# Mutations in an antibody Fv against a thioredoxin-like fold protein

## The starting design

The starting design was an antibody Fv modelled against a thioredoxin-like fold domain-containing protein from Gammaproteobacteria. Its VH loops lay along target residues Arg19 to Ile26 and reached Glu73 and Ser76. VL met the target around His15, Glu18, Asp22 and Gln27 to Tyr32. All structures and effects on binding were computed, and none was measured.

Target sequence: MQVQLLVTHTDFCIHNLERELDNVGIQYQIDYIEDNPKQVNAYHIRHSPNIFIQGKLIFRYQPSPAELKILLEKESLYQG

Starting design: VH: QVQLQESGAELVRPGASVKLSCKASGYIFTDNAMNWVKQRPGQGLEWIGNISPLLDITNYNQKFKDKATLTVDKSSNTAYIQLSSPTSEDSAVYYCTRVYNGLDYWGQGTTLTVSA VL: DIQLTQSPALMSASPGEKVTMTCSASSSVHRVYWYQQKPRSSPKPWIYLGSYLASGVPARFSGSGSGTSYSLTISSMEAEDAATYYCQQKNSWPYTFGGGTKLELK

Structure prediction before any mutation:
Amino acid sequence: MQVQLLVTHTDFCIHNLERELDNVGIQYQIDYIEDNPKQVNAYHIRHSPNIFIQGKLIFRYQPSPAELKILLEKESLYQG
Amino acid sequence: QVQLQESGAELVRPGASVKLSCKASGYIFTDNAMNWVKQRPGQGLEWIGNISPLLDITNYNQKFKDKATLTVDKSSNTAYIQLSSPTSEDSAVYYCTRVYNGLDYWGQGTTLTVSA
Amino acid sequence: DIQLTQSPALMSASPGEKVTMTCSASSSVHRVYWYQQKPRSSPKPWIYLGSYLASGVPARFSGSGSGTSYSLTISSMEAEDAATYYCQQKNSWPYTFGGGTKLELK
């Protein structure tokens, strides 16, 4: 499962999201809106954070821990 | 109190597969992924990979993908690392470490020595 | 892979001196994590989320920085601070550590 967090350099509020991904052991990477203009234009990114799962934009906002956990468990079942 | 108790020091011959263990206590084992870190004498720290007891998935540093196999036994709250075909470059201290806002609890380390 | 370069590799400080060590990233990272390791001991979390002190870490320690440049500062060196300090990034896998800064008491 590949998770991309597309954020601004100054988004200091994503640490709870990182913690939830770390806790469940999901591979993720942090990429920056400022450095990815093609992706920003293609998906009309206006805010931070944005969460891509398997290349699909799933959240344009910071999801609750419950929302994230349910989705990650569902996606893990498809992979395993 | 969170504790990670690693298995004792190992001395192995080159090529003899070895499996190191890390028993967790003081928290719900499936709440946090277990990470493994290698430290050679006088060297820095290298992240080997992690395993999710919740999702039953593993992730490896590409450098270790053909060397290390991470497993868990949820019934005994124990994580394992198995090293295939060890060489002298695998002689190191191996740490298991829990992740929560960084690597917050570390085992005491297991020293592996691969004889020449 | 994101490489972290720590400088200096080795330094000494007398009690009471201000100590600053650096961690440079090969590309921007959101924050770094710091660990203290003493001889024959496992690493201990020291500074997390870039600037928060782990439990039991004295207030004389601080972390700062952004982008590719981060530092750990000890406002007034004490004998117990002699150790090796490692920085770590979690922006992308593989997670990587700096090579360490060994701080000795002068």

Residues are numbered sequentially along each chain, and antibody residues are marked VH or VL. Each step was compared with the parent, the best design up to that point.

## Step 1: VH Ala33Gln

VH Ala33, in CDR-H1, formed a backbone-to-backbone hydrogen bond with target Asn23. Changing it to glutamine sharply decreased predicted affinity, and the variant could not be placed reliably. With the backbones so close, there was probably little room for a longer side chain.

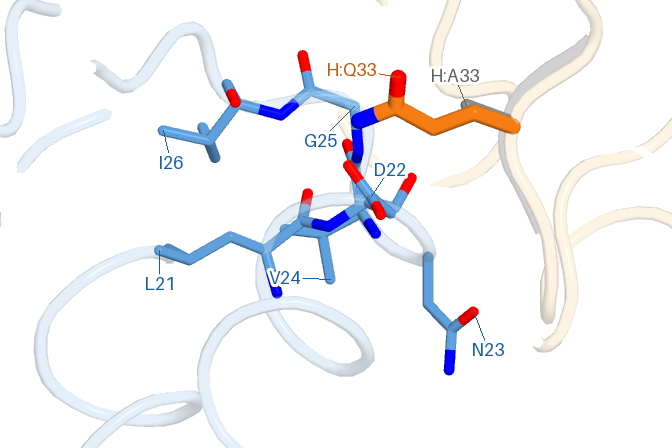
VH Ala33Gln overlaid on the parent's pose near target Leu21 to Ile26, with the old side chain gray, the new one orange and target residues blue. Throughout, dashed lines are the polar contacts of just the one model drawn; the text follows the consensus of the predictions, so the two can differ.

## Step 2: VH Val99Pro

VH Val99, in CDR-H3, rested against target Asp22. With proline here, the design ranked about level with the parent, which was retained. Proline touched both Asp22 and Asn23, and VH Asn101 gained hydrogen bonds to Asn23. VH Tyr100 lost contact with target Arg19, however, which may have offset the gains.

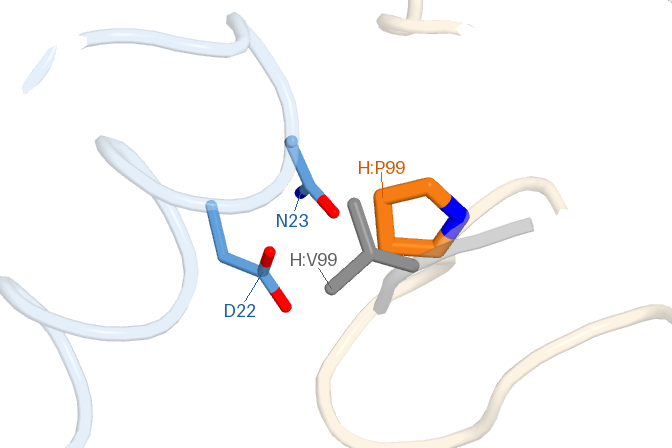
VH Val99Pro beside target Asp22 and Asn23.

## Step 3: VH Leu54Trp

VH Leu54, in CDR-H2, only grazed target Val24 and Glu73. The predicted effect of tryptophan was neutral, and it was not kept. The larger ring lay against target Val24, Lys69 and Glu73 and hydrogen-bonded to Glu73, so added contact alone was evidently not enough.

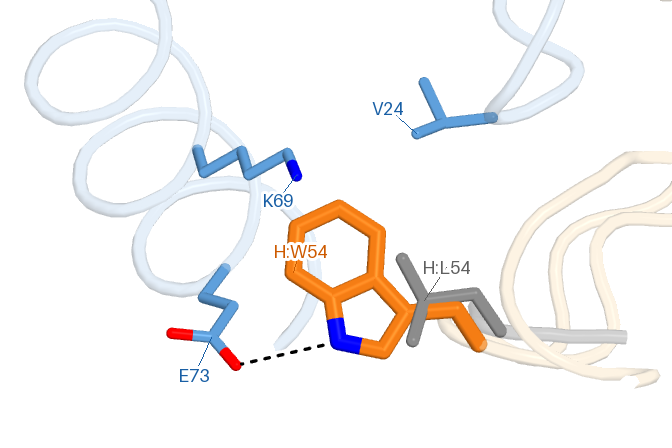
VH Leu54Trp with target Val24, Lys69 and Glu73.

## Step 4: VH Ser52Asn

The hydroxyl of VH Ser52, in CDR-H2, hydrogen-bonded to the backbone of target Val24. The asparagine variant ranked lower and had no dependable pose. An amide can also donate a hydrogen bond, but its greater reach may not suit so short a gap.

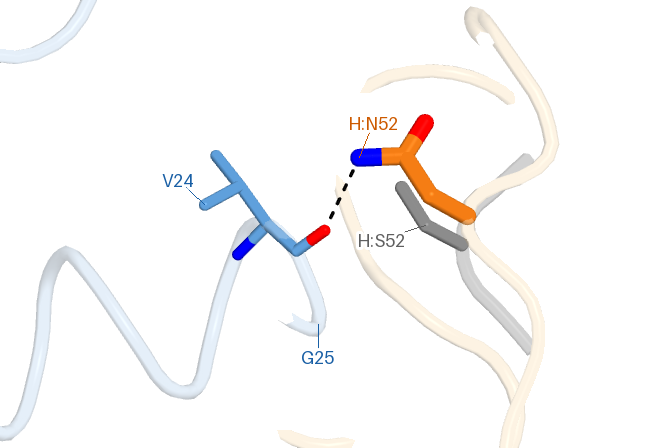
VH Ser52Asn near target Val24 and Gly25.

## Step 5: VL Leu49Val

VL Leu49, in CDR-L2, lay against target His15. Shortening it to valine left predicted affinity essentially unchanged, and leucine stayed. Valine still reached His15, suggesting that either aliphatic side chain could serve.

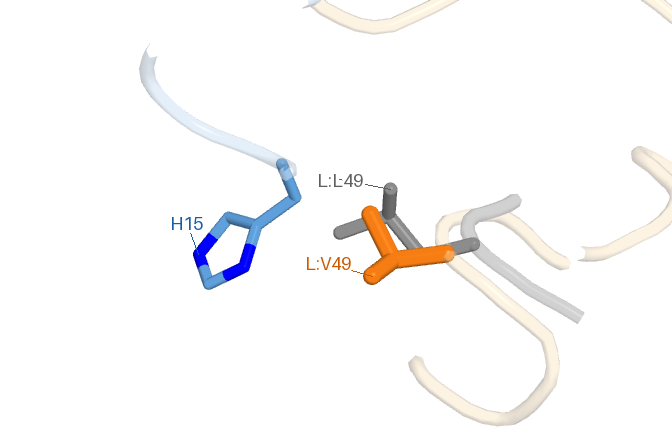
VL Leu49Val beside target His15.

## Step 6: VH Asp31Ser and VH Asn101Gln

VH Asp31 brushed target Asn23, while VH Asn101 leaned on target Arg19. The pair of mutations was expected neither to help nor to hurt, and was dropped. Both replacements were polar and made the same contacts as before, which probably explains the tie.

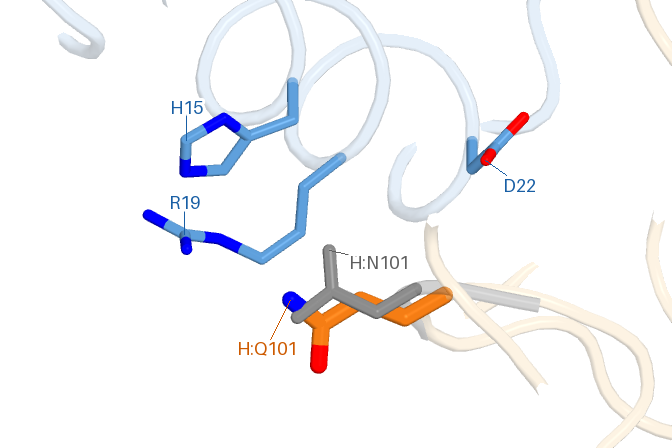
VH Asn101Gln with target His15, Arg19 and Asp22.

## Step 7: VH Ala33Arg and VL Ser92Asp

These mutations replaced VH Ala33, with its backbone bond to target Asn23, and VL Ser92, which touched target Gln29 from CDR-L3. The variant ranked far lower, and its placement was uncertain. Crowding at VH position 33 would agree with step 1, although the new VL charge could also have contributed.

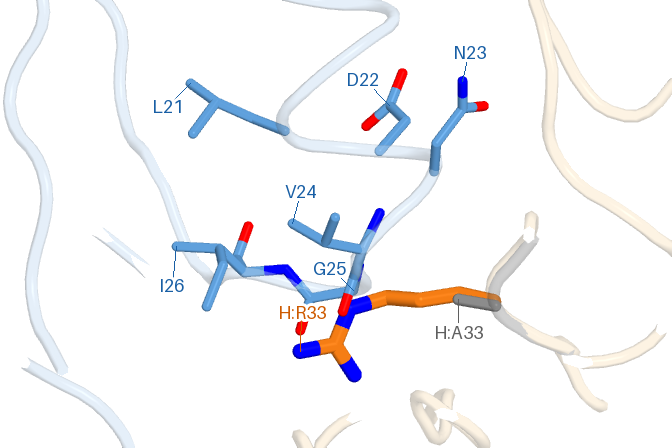
VH Ala33Arg overlaid on the parent's pose near target Leu21 to Ile26.

## Step 8: VH Ser52Gln and VL Leu49Tyr

Larger residues replaced VH Ser52, bonded to the target Val24 backbone, and VL Leu49, next to target His15. The predicted effect was negative, with no reliable pose. As in step 4, an amide may have fitted poorly in place of serine, but the tyrosine's share could not be separated.

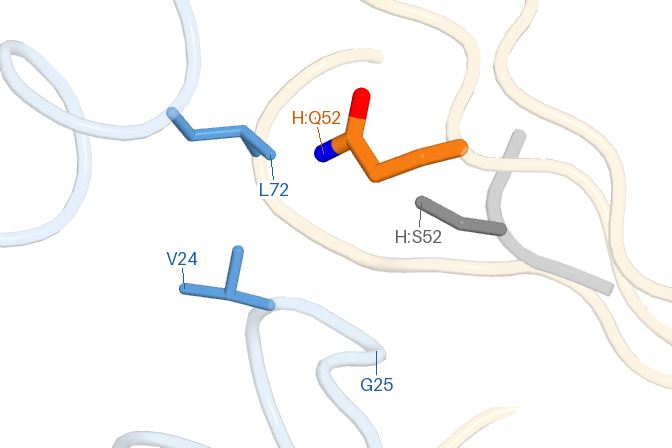
VH Ser52Gln near target Val24, Gly25 and Leu72.

## Step 9: VH Pro53Leu

VH Pro53, in CDR-H2, had no consistent contact with the target. Leucine made little difference to the ranking and was not adopted. It made no lasting contact either, although VH Asn50 and Ser52 newly engaged target Gly25, and VH Leu54 reached target Lys69. The loop apparently adjusted without net benefit.

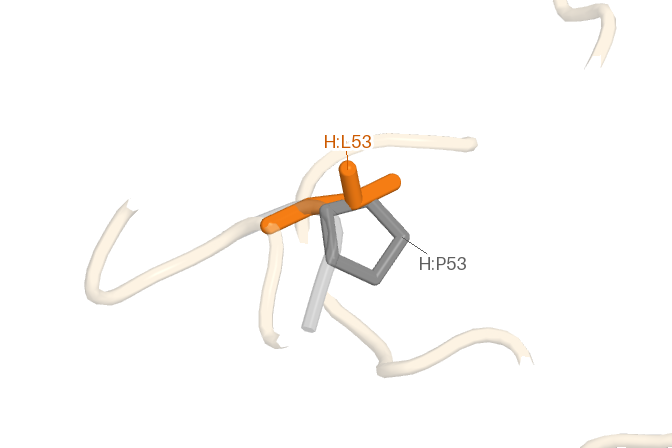
VH Pro53Leu, with no target residue close enough to be drawn.

## Step 10: VH Val99Pro and VL Lys90Leu

Both original residues met target Asp22, VH Val99 by packing and VL Lys90, in CDR-L3, through a salt bridge. Predicted affinity increased, and this variant became the parent.

The Fv shifted on the target. VH Pro99 now rested on Asn23, and VL Leu90 only skimmed Asp22. VH Asp31 gained a salt bridge to target Lys69, while VH Leu54 and Leu55 gained packing against target Lys69 and Leu72, respectively. VL His30 lost contacts with target Asp11, Ile14 and Tyr32. Since proline alone had been neutral, the gain probably required Lys90Leu, alone or in combination. Giving up the original salt bridge may have let VH settle more favorably.

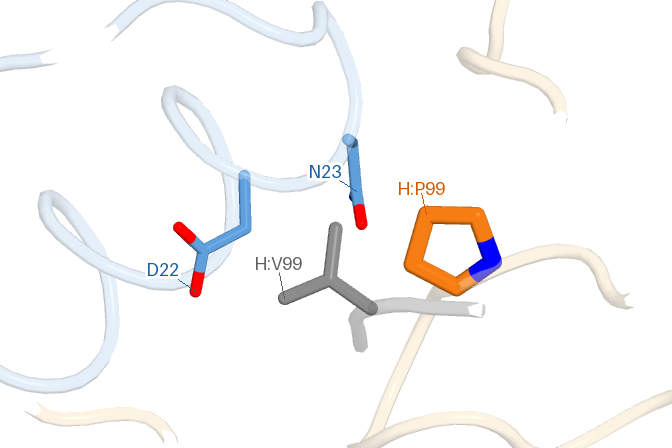
VH Val99Pro with target Asp22 and Asn23.

## Step 11: VH Leu55Arg and VH Tyr100His

VH Leu55 nestled among target Val24, Ile26, Leu72, Glu73 and Ser76, and VH Tyr100 lay against target Arg19. Mutating both was expected to hurt badly, and no trustworthy pose emerged. Placing arginine's charge in a largely hydrophobic patch was a plausible cause, though neither mutation was tested alone.

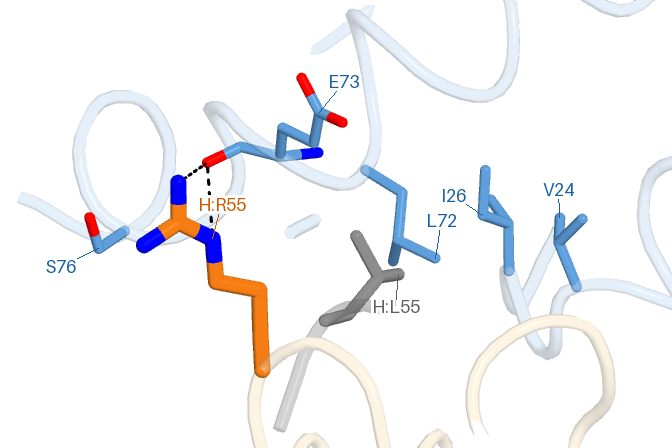
VH Leu55Arg with target Val24, Ile26, Leu72, Glu73 and Ser76.

## Step 12: VH Tyr100Asp

Aspartate replaced VH Tyr100, the CDR-H3 residue lying against target Arg19. This design ranked higher and became the new parent. VH Asp100 hydrogen-bonded through its backbone to target Asn23, and neighboring VH Asn101 gained a hydrogen bond to Arg19. Removing the ring may have let the loop form these bonds. A negative charge might also suit the nearby arginine, but no salt bridge appeared.

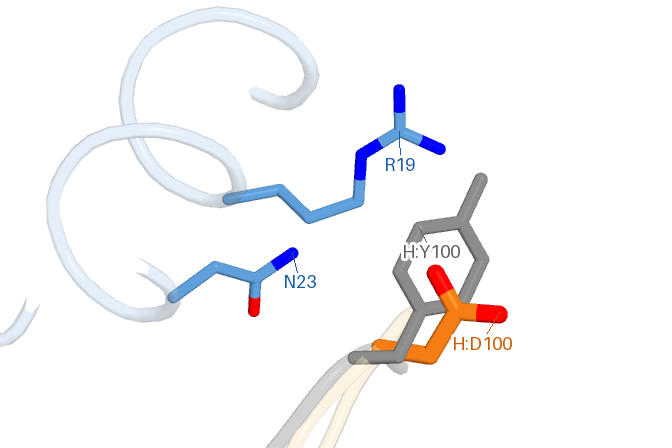
VH Tyr100Asp near target Arg19 and Asn23.

## Step 13: VL Tyr52Ser

VL Tyr52, in CDR-L2, made no persistent contact with the target. Serine had no appreciable predicted effect, so the parent stood. It too stayed clear of the target, as expected for a position outside the interface.

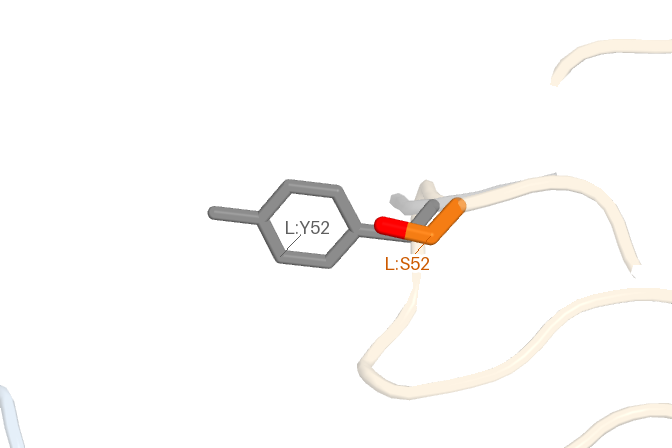
VL Tyr52Ser, with no target residue within drawing range.

## Step 14: VH Ala33Gln and VL Asn91Gly

VH Ala33 still held its backbone bond to target Asn23, and VL Asn91 lightly touched target Glu18 and Tyr28. With both mutated, predicted affinity decreased steeply.

VH Gln33 kept that bond, added another to the target Asp22 backbone and touched Gly25, while VL Gly91 had no stable contact. However, VH Ser52 and Asn59 lost their contacts with Gly25, and VH Asp31 lost its backbone bond to target Lys69. Glutamine may have displaced its neighbors, consistent with step 1, although a cost from glycine could not be excluded.

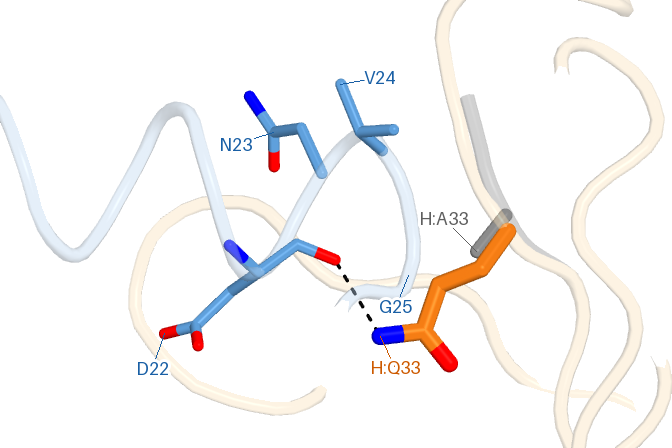
VH Ala33Gln with target Asp22, Asn23, Val24 and Gly25.

## Step 15: VH Asp100Leu and VH Asn101Trp

VH Asp100 hydrogen-bonded through its backbone to target Asn23, and VH Asn101 bonded to target Arg19. The doubly hydrophobic variant ranked below the parent. Leucine preserved the backbone bond, but tryptophan merely lay against Arg19. The lost hydrogen bond, the lost negative charge or both could account for the decline.

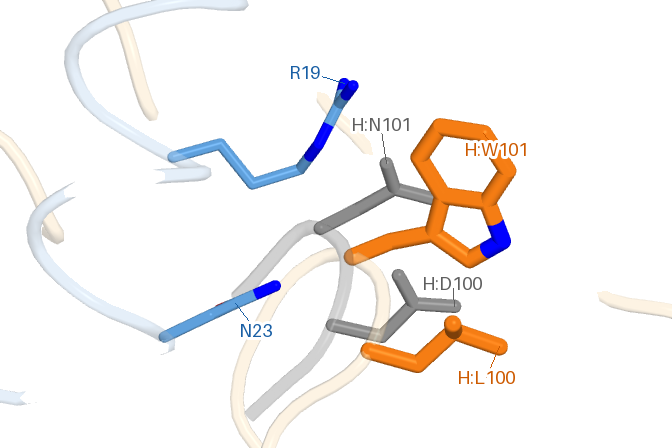
VH Asp100Leu and Asn101Trp near target Arg19 and Asn23.

## Step 16: VL Asn91Leu and VL Tyr95Trp

In CDR-L3, VL Asn91 grazed target Glu18 and Tyr28, and VL Tyr95 hydrogen-bonded to target Asp22. Predicted affinity held about steady, and neither mutation was carried forward. Leucine remained marginal, near Glu18 and Ile30, while tryptophan traded the Asp22 bond for packing. Gains and losses elsewhere appeared to balance.

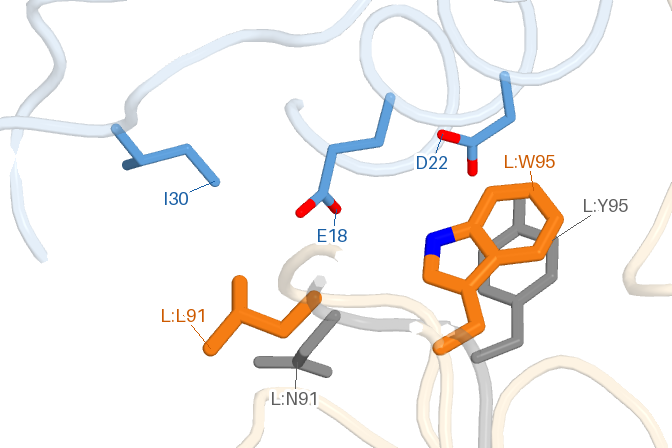
VL Asn91Leu and Tyr95Trp with target Glu18, Asp22 and Ile30.

## The final design

The best design came from step 12 and carried VH Val99Pro, VH Tyr100Asp and VL Lys90Leu. It ranked far higher than the starting design, with moderate confidence in its predicted interface.

Final design: VH: QVQLQESGAELVRPGASVKLSCKASGYIFTDNAMNWVKQRPGQGLEWIGNISPLLDITNYNQKFKDKATLTVDKSSNTAYIQLSSPTSEDSAVYYCTRPDNGLDYWGQGTTLTVSA VL: DIQLTQSPALMSASPGEKVTMTCSASSSVHRVYWYQQKPRSSPKPWIYLGSYLASGVPARFSGSGSGTSYSLTISSMEAEDAATYYCQQLNSWPYTFGGGTKLELK

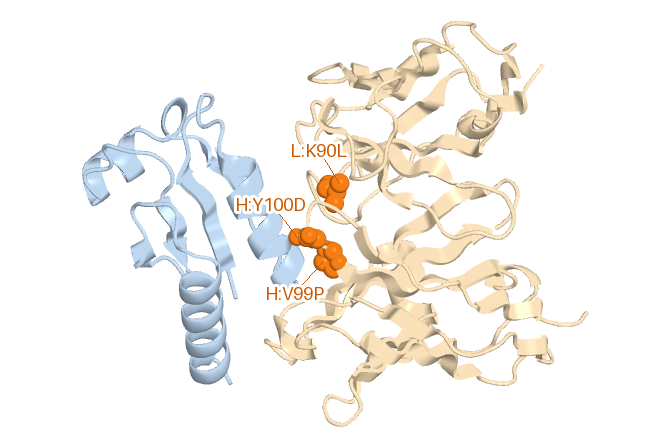
The whole final complex, with the target pale blue, the Fv pale orange and side chains that differ from the start as orange spheres.

## What the target wants from a binder

The modelled interface centered on the target helix bearing Arg19 to Val24 and the loop that follows. There the predictions favored small residues close to the target backbone: alanine at VH 33 against Asn23, and serine at VH 52 against Val24, with VH Asn59 bonding to Gly25. Every variant that enlarged VH 33 or 52 ranked lower.

The best-ranked design placed leucine at VH 55 in the hydrophobic patch of target Val24, Ile26 and Leu72. It met charged target residues with polar partners: VH Asp31 for Lys69, VH Asn101 for Arg19, VL His30 for Glu18, and VL Arg31 and Tyr95 for Asp22. The predictions also favored aspartate over tyrosine at VH 100, and VH Pro99 paired with VL Leu90, even at the cost of a salt bridge.

On weaker evidence from paired mutations, they argued against arginine at VH 55 and bulky hydrophobic residues across VH 100 and 101. Adding bulk at VH 54, or mutating the non-contacting VH 53 and VL 52, brought no predicted gain.